The target is the glycine cleavage system H protein from Spirochaetota, with the sequence: MGSLHFSRDHAWVRIEGSRAVVGISEFARSELGEVSYVELPPAGRRVARGEVVCSIDSLKSASDIYAPLSGTVAEANSRLAGEAGCALVNDDPQGEGWLFALDLEDPSELGELLDPEGYRRYLEEG

The starting antibody Fv, its heavy (HC) and light (LC) chains each numbered sequentially, is: VH: QVQLVQSGAEVKKPGASVKVSCKAFGYTFTDGYIHWVRQAPGQGLEWVGWIKPEDGKTRYAQKFQGRVTMTRDTSISTAYMELSRLRSDDTAVYYCARRESILQPYFDSWGQGTMVTVSS VL: DIQMTQSPSSVSASVGDRVTIACQASQYVSVGLNWYQQRPGKAPQLLIYKASRLQSGVPSRFSGSGSGTDFTLTINSLQPEDFATYYCQQSFHRPTTFGGGTKLEIK

Modelled complex:
């Protein structure tokens, strides 16, 4: 999987070997405004697709982040700890601002995610 | 405290047009979306479409495409829905509803509704 | 478009009863299912979003559950103000669609 996949809840997914790296889309980051705090999930936690995994606080609101795929949290981005870490999410949400990685429970769930063109169309439909 | 206040009831003849207004209070009007949902007497809820007040972009349910126009005036925090070529089965209460953001795809505040009656 | 089927279409119950209302989506919608209450002559009000999360100000006697295609709204210990019509709405696929409603009447 060379390109990102996207959930309808605005998470992106990048597959790296047996793991899925997850963050919020550039669109979601823009809609939230400046992120001020991220509460990250602990390693070892099992999550089901659609379950709340973590939360993000911004100047506009607080928002839950939903698991795009079922799996077990392999790690969270330790660079996001503390106030200075939110700059990674604000400046590079689809790269260095990743939130957590999952060891996938059911790889077939990838088929229900959107590719970049599908996500762009989903955003246009509002 | 978010509030959506709609214009008063309208009685129209078949073939006419109606324009319903929805004025927003208690939040930044250009954040989020205004949806329109109608309810015929004794019936359920039917989605009509949305407008994004920030840029004026719209989406309409296929059933209403070509007959509905949604607009807004950001200087007075007001959204509008105009329905043309009215027929008797357009008789309904028309609601505006706020969707705070694309990230929260549910309607957390509703206007009081505007009854539109189409009769000859 | 995604069809949302509610059952029952109406139910009679007494104050203090426990009532369960079902909603079924024609396709997978994850937890993108919301519940609205509409009292007679009033606009709908959001009760529950994302299948199970209570909107601010909603009494704890309301609860929601389910994922995928099958969802349930439960009202424990009905109060007089709970006699209303309840609608589910899927908000996972576009366009958003509503169930046909379940009217809860006093016995």
């Amino acid at each position: 999987m060379g390109s990102l996949h996207f959930s309808r809840d605005h998470a992106w997914v990048r597959i790296e070997g047996s793991r899925a790296v997850v963050g919020i889309s550039e669109f979601a980051r823009s809609e939230l405004g400046e992120v001020s705090y991220v509460e990250l999930p602990p390693a070892g936690r099992r999550v089901a697709r659609g379950e709340v995994v973590c939360s993000i606080d911004s100047l506009k609101s607080a928002s839950d982040i939903y698991a795009p795929l079922s799996g077990t949290v392999a790690e969270a981005n330790s660079r996001l700890a503390g106030e200075a870490g939110c700059a990674l999410v604000n400046d590079d949400p689809q790269g260095e601002g990743w939130l957590f990685a999952l060891d996938l429970e059911d790889p077939s769930e990838l088929g229900e995610l959107l590719d970049p063109e599908g996500y762009r169309r989903y955003l246009e439909e509002g | 405290q978010v509030q959506l206040v709609q214009s008063g009831a309208e009685v129209k003849k078949p073939g006419a047009s109606v324009k319903v207004s929805c004025k927003a209070f208690g939040y930044t009007f250009t954040d989020g979306y205004i949806h329109w949902v109608r309810q015929a007497p004794g019936q359920g809820l039917e989605w009509v479409g949305w407008i994004k007040p920030e840029d004026g972009k719209t989406r309409y349910a296929q059933k209403f495409q070509g007959r509905v126009t949604m607009t807004r005036d950001t200087s007075i925090s007001t959204a509008y829905m105009e329905l043309s070529r009215l027929r008797s089965d357009d008789t309904a209460v028309y609601y505006c509803a706020r969707r705070e953001s694309i990230l929260q795809p549910y309607f957390d505040s509703w206007g009081q509704g505007t009854m539109v009656t189409v009769s000859s | 478009d995604i069809q949302m089927t509610q059952s029952p279409s109406s139910v009679s119950a007494s104050v203090g009863d426990r009532v369960t209302i079902a909603c079924q989506a024609s396709q997978y919608v994850s937890v993108g299912l919301n519940w609205y209450q509409q009292r007679p002559g009033k606009a709908p009000q959001l009760l529950i979003y994302k299948a199970s999360r209570l909107q601010s100000g909603v009494p704890s006697r309301f609860s929601g559950s389910g994922s995928g295609t099958d969802f349930t709204l439960t009202i424990n210990s009905l109060q007089p103000e709970d006699f209303a019509t309840y609608y589910c709405q899927q908000s996972f696929h576009r366009p958003t669609t509503f169930g046909g409603g379940t009217k809860l009447e006093i016995k």

All structures here are computed, so every effect on binding is a prediction rather than a measurement.

The first step, HC R59L, replaces a CDR-H2 arginine that hydrogen-bonds to the backbone of target E124 and rests against E125. As a result of this mutation, predicted affinity decreases, and the starting design remains the parent sequence. The variant cannot be placed reliably on the target, but leucine presumably suffers from having no side-chain hydrogen-bond donor or positive charge to offer this acidic stretch.

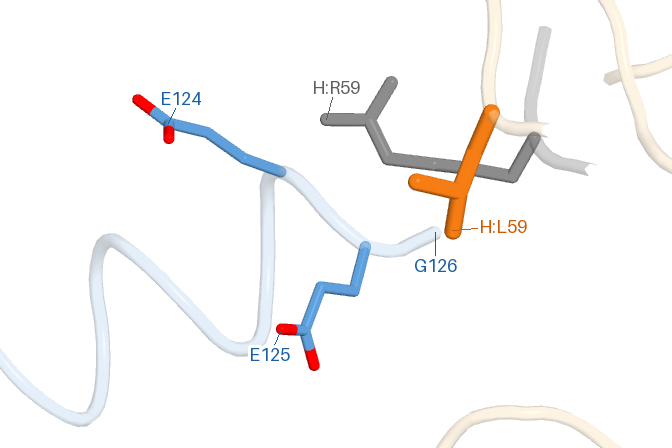
HC R59L beside target E124, E125 and G126, with the old side chain in gray, the new one in orange and target residues in blue. Dashes in these pictures mark polar contacts in a single prediction; the discussion ignores those that don't recur across predictions.

HC I102F enlarges a CDR-H3 residue that lies against target H10, F27 and E31. If this mutation is made, the parent sequence is expected to be roughly matched as a binder, so isoleucine stays. Phenylalanine keeps those contacts and adds target L123, suggesting that the site has room for a ring but gains little from it.

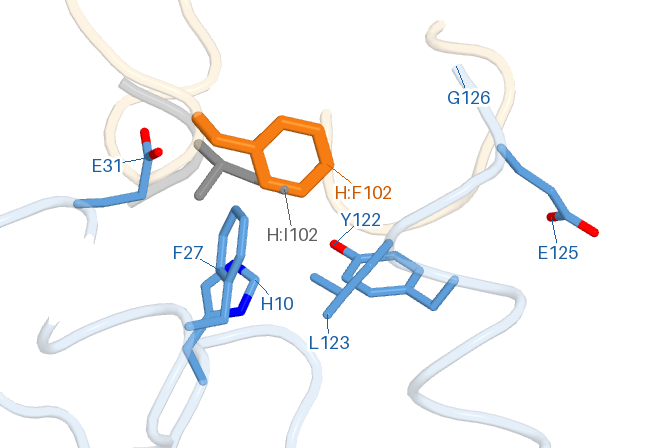
HC I102F with target H10, F27, E31 and L123.

The next step pairs HC W50N with LC R94E. The tryptophan touches the target's terminal G126, while the arginine lies along target Y122, E125 and G126, hydrogen-bonding to Y122 and the G126 backbone. The model indicates that the pair greatly weakens the interface, and it is discarded. No dependable structure emerges. Lost aromatic surface and a negative charge beside the acidic terminus are both plausible causes.

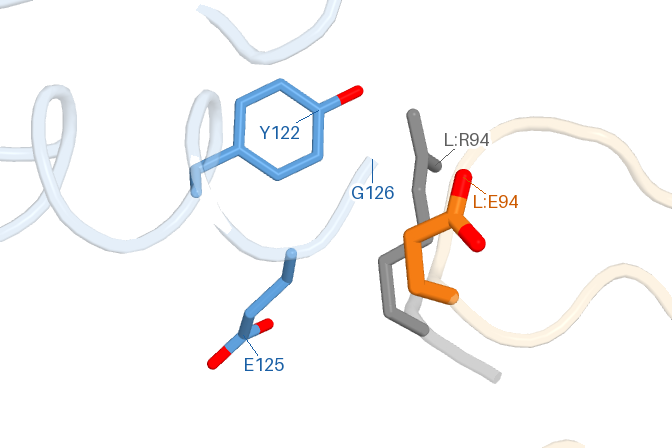
LC R94E with target Y122, E125 and G126.

HC R59K revisits the arginine that contacts target E124 and E125. The predicted binding outlook is likely neutral, and the parent sequence is retained. Lysine reproduces both the backbone hydrogen bond and the packing. Together with the leucine result, this suggests that the position needs a long, positively charged donor, though not specifically arginine.

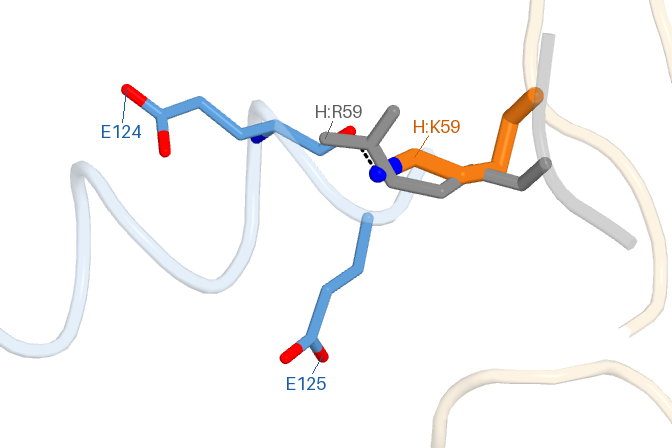
HC R59K with target E124 and E125.

HC E100R and HC I102R place two arginines in CDR-H3, where the glutamate grazes target S61 and the isoleucine meets target H10, F27 and E31. In this model, the mutations appear to leave the antibody far worse at binding, and neither is kept. The bound arrangement is uncertain. A charge in the partly hydrophobic site of HC I102 may be costly, as may the charge reversal nearby.

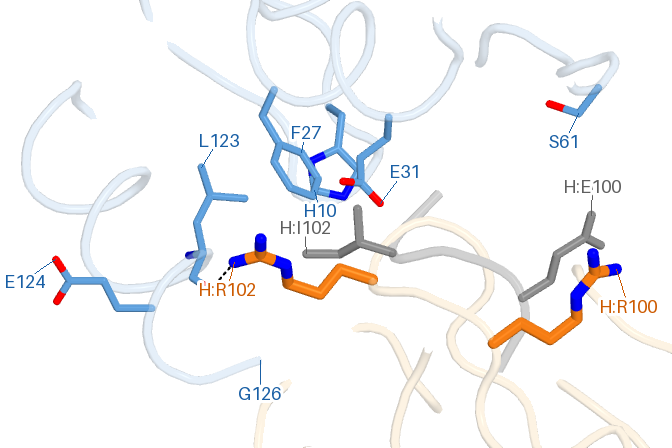
HC E100R and HC I102R with target H10, F27, E31 and S61.

HC L103R and LC R53I alter a leucine nestled against target H10, A28 and L32, and an arginine that forms a salt bridge with target D64. As a result, computed affinity falls sharply, and the parent sequence stands. The new contacts cannot be assigned with confidence. The step probably buries a charge while removing an ion pair, and it does not separate those effects.

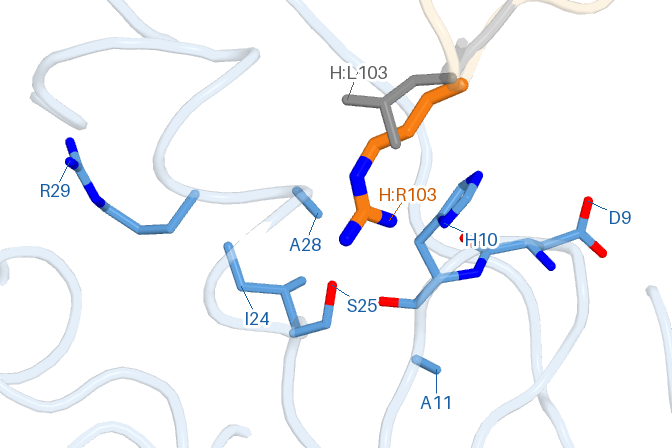
HC L103R, overlaid on the parent pose, with target D9, H10 and A28.

HC L103M exchanges the same leucine, beside target H10, A28 and L32, for an unbranched hydrophobic residue. With this mutation in place, the parent sequence is predicted to be outperformed, and the variant succeeds it. Methionine retains target H10 and L32 and trades A28 for S63. Its flexibility may let it follow this surface more closely without introducing a charge.

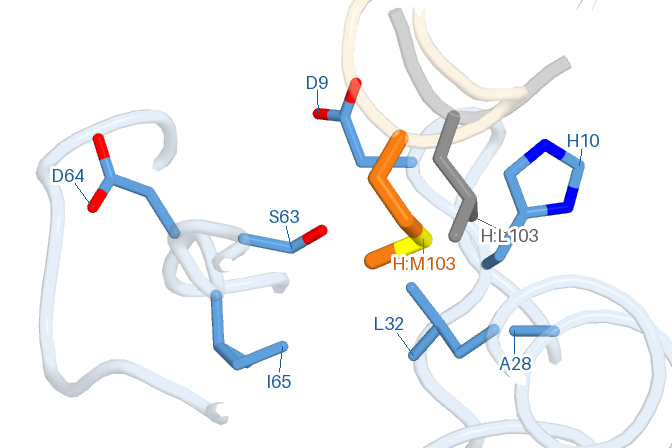
HC L103M with target H10, A28, L32 and S63.

HC S101Q lengthens a CDR-H3 serine that only brushes target S61 and S63. According to the model, this weakens the interface, so serine is retained. Glutamine hydrogen-bonds to target S61, HC W50 gains packing and a backbone hydrogen bond with target E125, and HC I102 reaches target G126. These added contacts do not explain the decline.

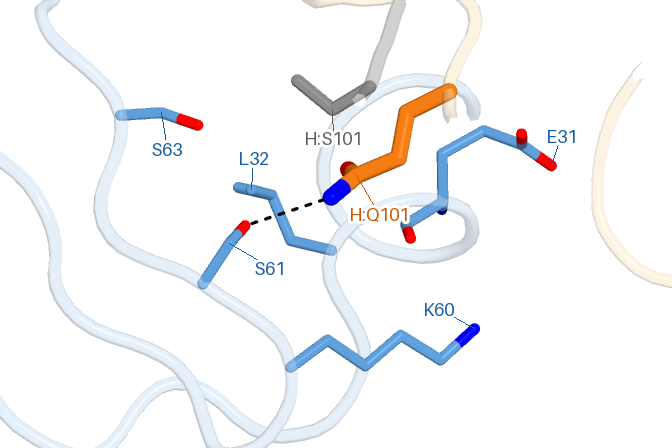
HC S101Q with target K60, S61 and S63.

LC V31A and LC S91A trim a CDR-L1 valine resting on target G50 and a CDR-L3 serine in marginal contact with target Y122. The predicted outlook for binding is strongly positive, and both mutations enter the parent sequence. The antibody shifts, bringing LC A31 against target Y66, while LC A91 still only skims Y122. New contacts join HC W50 to target E125, HC M103 to target E31 and LC Y28 to the backbone of target R49. Others disappear, including the salt bridge from HC K52 to target E31. Smaller side chains may permit a better overall seating, although neither mutation can be credited alone.

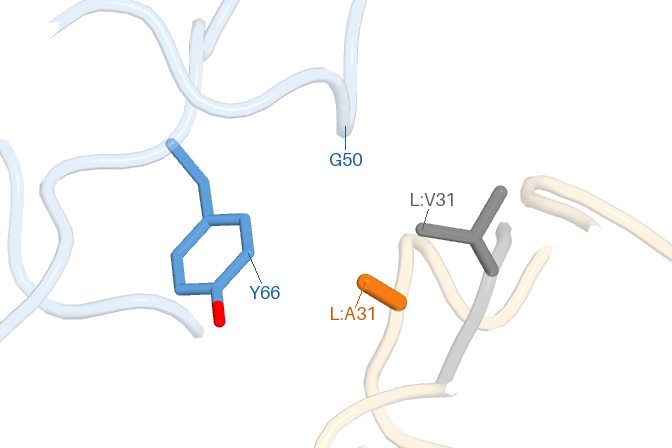
LC V31A with target G50 and Y66.

LC Y28L and LC F92R remove two aromatic rings. The tyrosine lies on target R49 and hydrogen-bonds to the backbone of R49 and G50, while the phenylalanine covers target R8 and D9 and bonds through its own backbone to target Y122. In this model, the pair appears to make a much poorer binder and is set aside. No trustworthy pose is available, but leucine lacks the tyrosine hydroxyl, and the new arginine could be repelled by target R8.

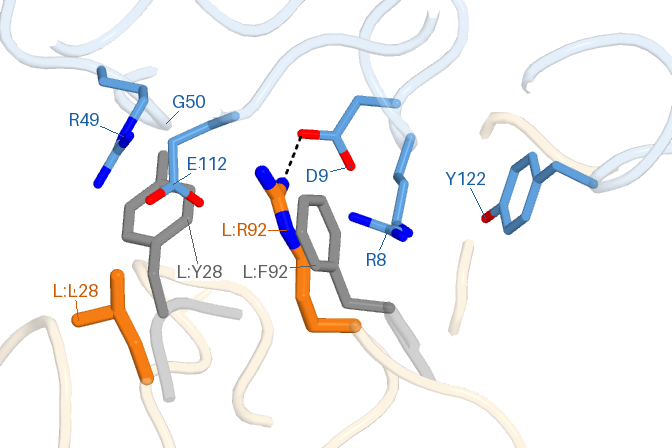
LC Y28L and LC F92R with target R8, D9, R49, G50 and Y122.

HC M103F puts a ring in place of the methionine, which now contacts target H10, A28 and E31. As a result, predicted affinity drops steeply, and methionine stays. Phenylalanine settles against target A28, L32, S63 and I65, and the antibody moves. The HC K52 salt bridge returns, but LC Y28 loses its hydrogen bonds to target R49 and G50, as does LC S30 to target D9. Rigid bulk here seems to pull the light chain out of register.

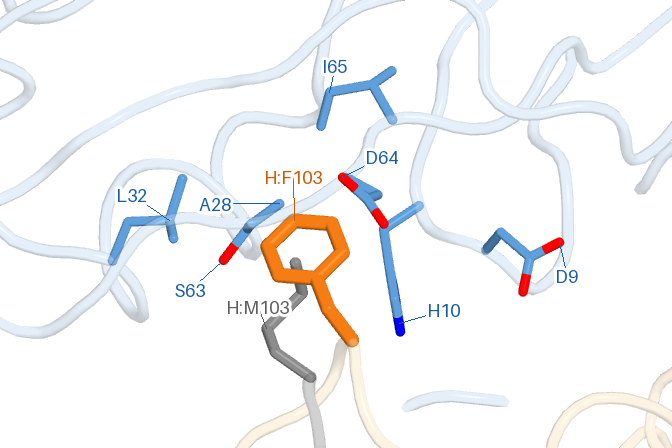
HC M103F with target A28, L32, S63 and I65.

HC I102M and LC Y28Q change the isoleucine, now against target F27 and G126, and the tyrosine bonded to the backbone of target R49 and G50. If both are made, the parent sequence is expected to remain the better binder, so it is kept. In a shifted pose, HC M102 contacts target F27 and E31, and LC Q28 turns to target E112. HC Y33 and HC K52 also engage target E31, whereas HC W50 loses packing on target E125 and HC R99 its bond to target G126. The new polar contacts apparently do not repay those surrendered.

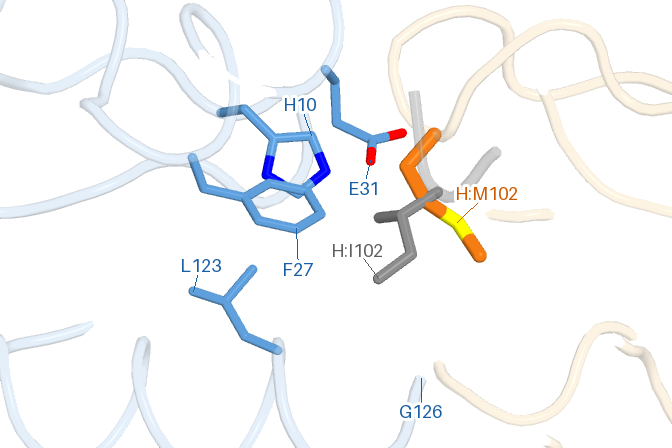
HC I102M with target F27, E31 and G126.

LC R53P replaces the CDR-L2 arginine paired with target D64. The model suggests that the interface remains about as strong, and the parent sequence is unchanged. Proline makes no lasting contact, and LC S67 loses its hydrogen bond to the backbone of target G50. The salt bridge thus seems dispensable, which points indirectly to HC L103R as the greater liability in its earlier pairing with LC R53I.

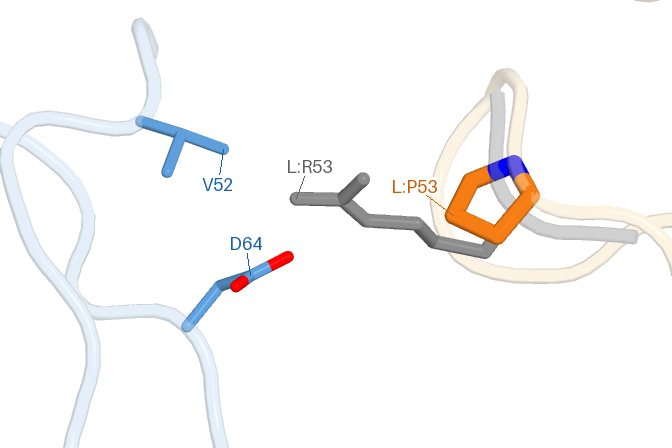
LC R53P with target V52 and D64.

LC G32S and LC K50F alter a glycine with no persistent target contact and a lysine that forms a salt bridge with target D9 and leans on target Y66. The computed binding outlook is likely positive, and both are carried forward. LC F50 keeps the Y66 contact without the salt bridge, LC S32 finds no stable partner on the target, and HC I102 gains target L123. Aromatic packing may suit the target tyrosine better, though serine could also contribute by restraining its loop.

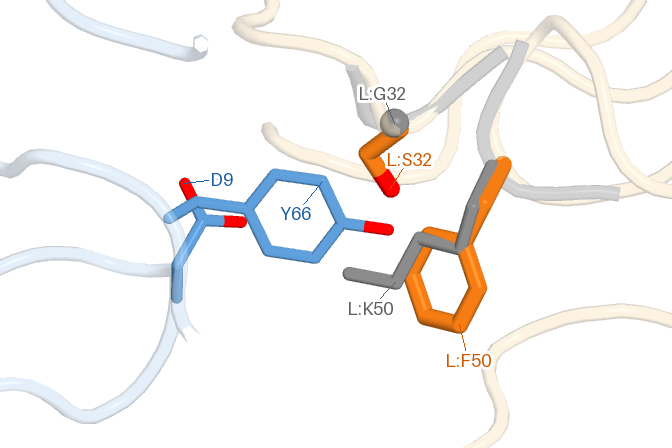
LC G32S and LC K50F with target D9 and Y66.

HC W50T and LC R94L replace residues that together enclose target Y122, E125 and G126 and hydrogen-bond to their backbone. In this model, the mutations appear to leave the antibody far less able to bind, and they are rejected. The variant has no well-defined placement. As with the earlier pair at these positions, shorter side chains probably fail to hold the target's terminus, though their separate roles remain unresolved.

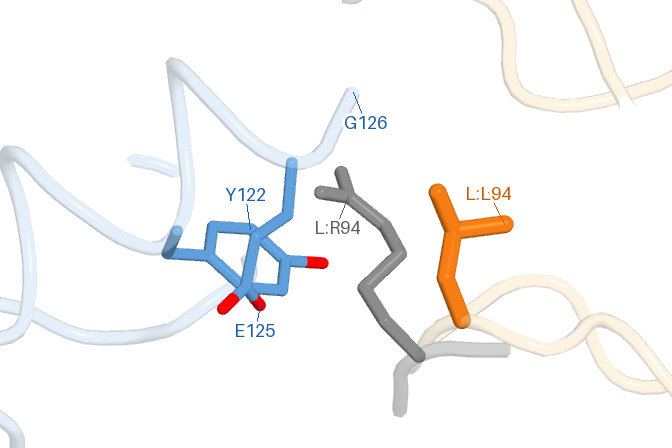
LC R94L, overlaid on the parent pose, with target Y122, E125 and G126.

The best design carries HC L103M with LC V31A, G32S, K50F and S91A, and is predicted to bind far better than the start. Its sequence is: VH: QVQLVQSGAEVKKPGASVKVSCKAFGYTFTDGYIHWVRQAPGQGLEWVGWIKPEDGKTRYAQKFQGRVTMTRDTSISTAYMELSRLRSDDTAVYYCARRESIMQPYFDSWGQGTMVTVSS VL: DIQMTQSPSSVSASVGDRVTIACQASQYVSASLNWYQQRPGKAPQLLIYFASRLQSGVPSRFSGSGSGTDFTLTINSLQPEDFATYYCQQAFHRPTTFGGGTKLEIK

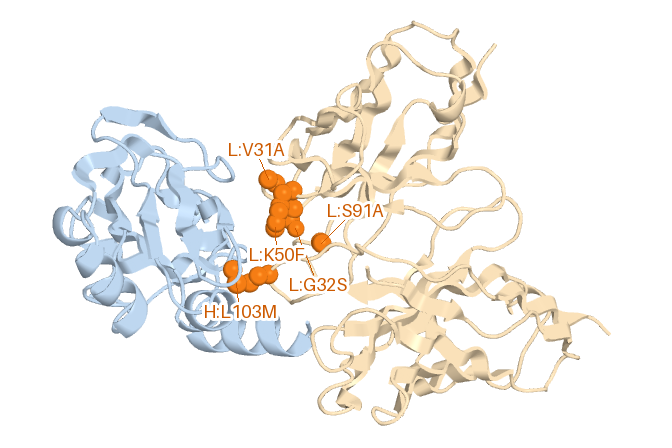
The final complex, with the target in pale blue, the binder in pale orange and side chains that differ from the start as orange spheres.

Overall, the predictions favor a binder that grips the target's acidic C-terminus with large hydrogen-bond donors: HC W50, LC R94, HC R99, and arginine or lysine at HC 59. Around target H10, F27 and A28, they favor hydrophobic CDR-H3 residues, with isoleucine or phenylalanine at HC 102 and flexible methionine at HC 103. On the light chain, the preferred combinations place aromatic LC Y28, F92 and F50 against target R49, R8 and Y66 respectively, with small residues at LC 31, 32 and 91, although that evidence comes from paired mutations. The salt bridges to target D9, E31 and D64 appear expendable. The predictions argue against leucine at HC 59, glutamine at HC 101, phenylalanine at HC 103, and combinations that add arginine to CDR-H3, remove LC Y28 or shorten the side chains holding the terminus.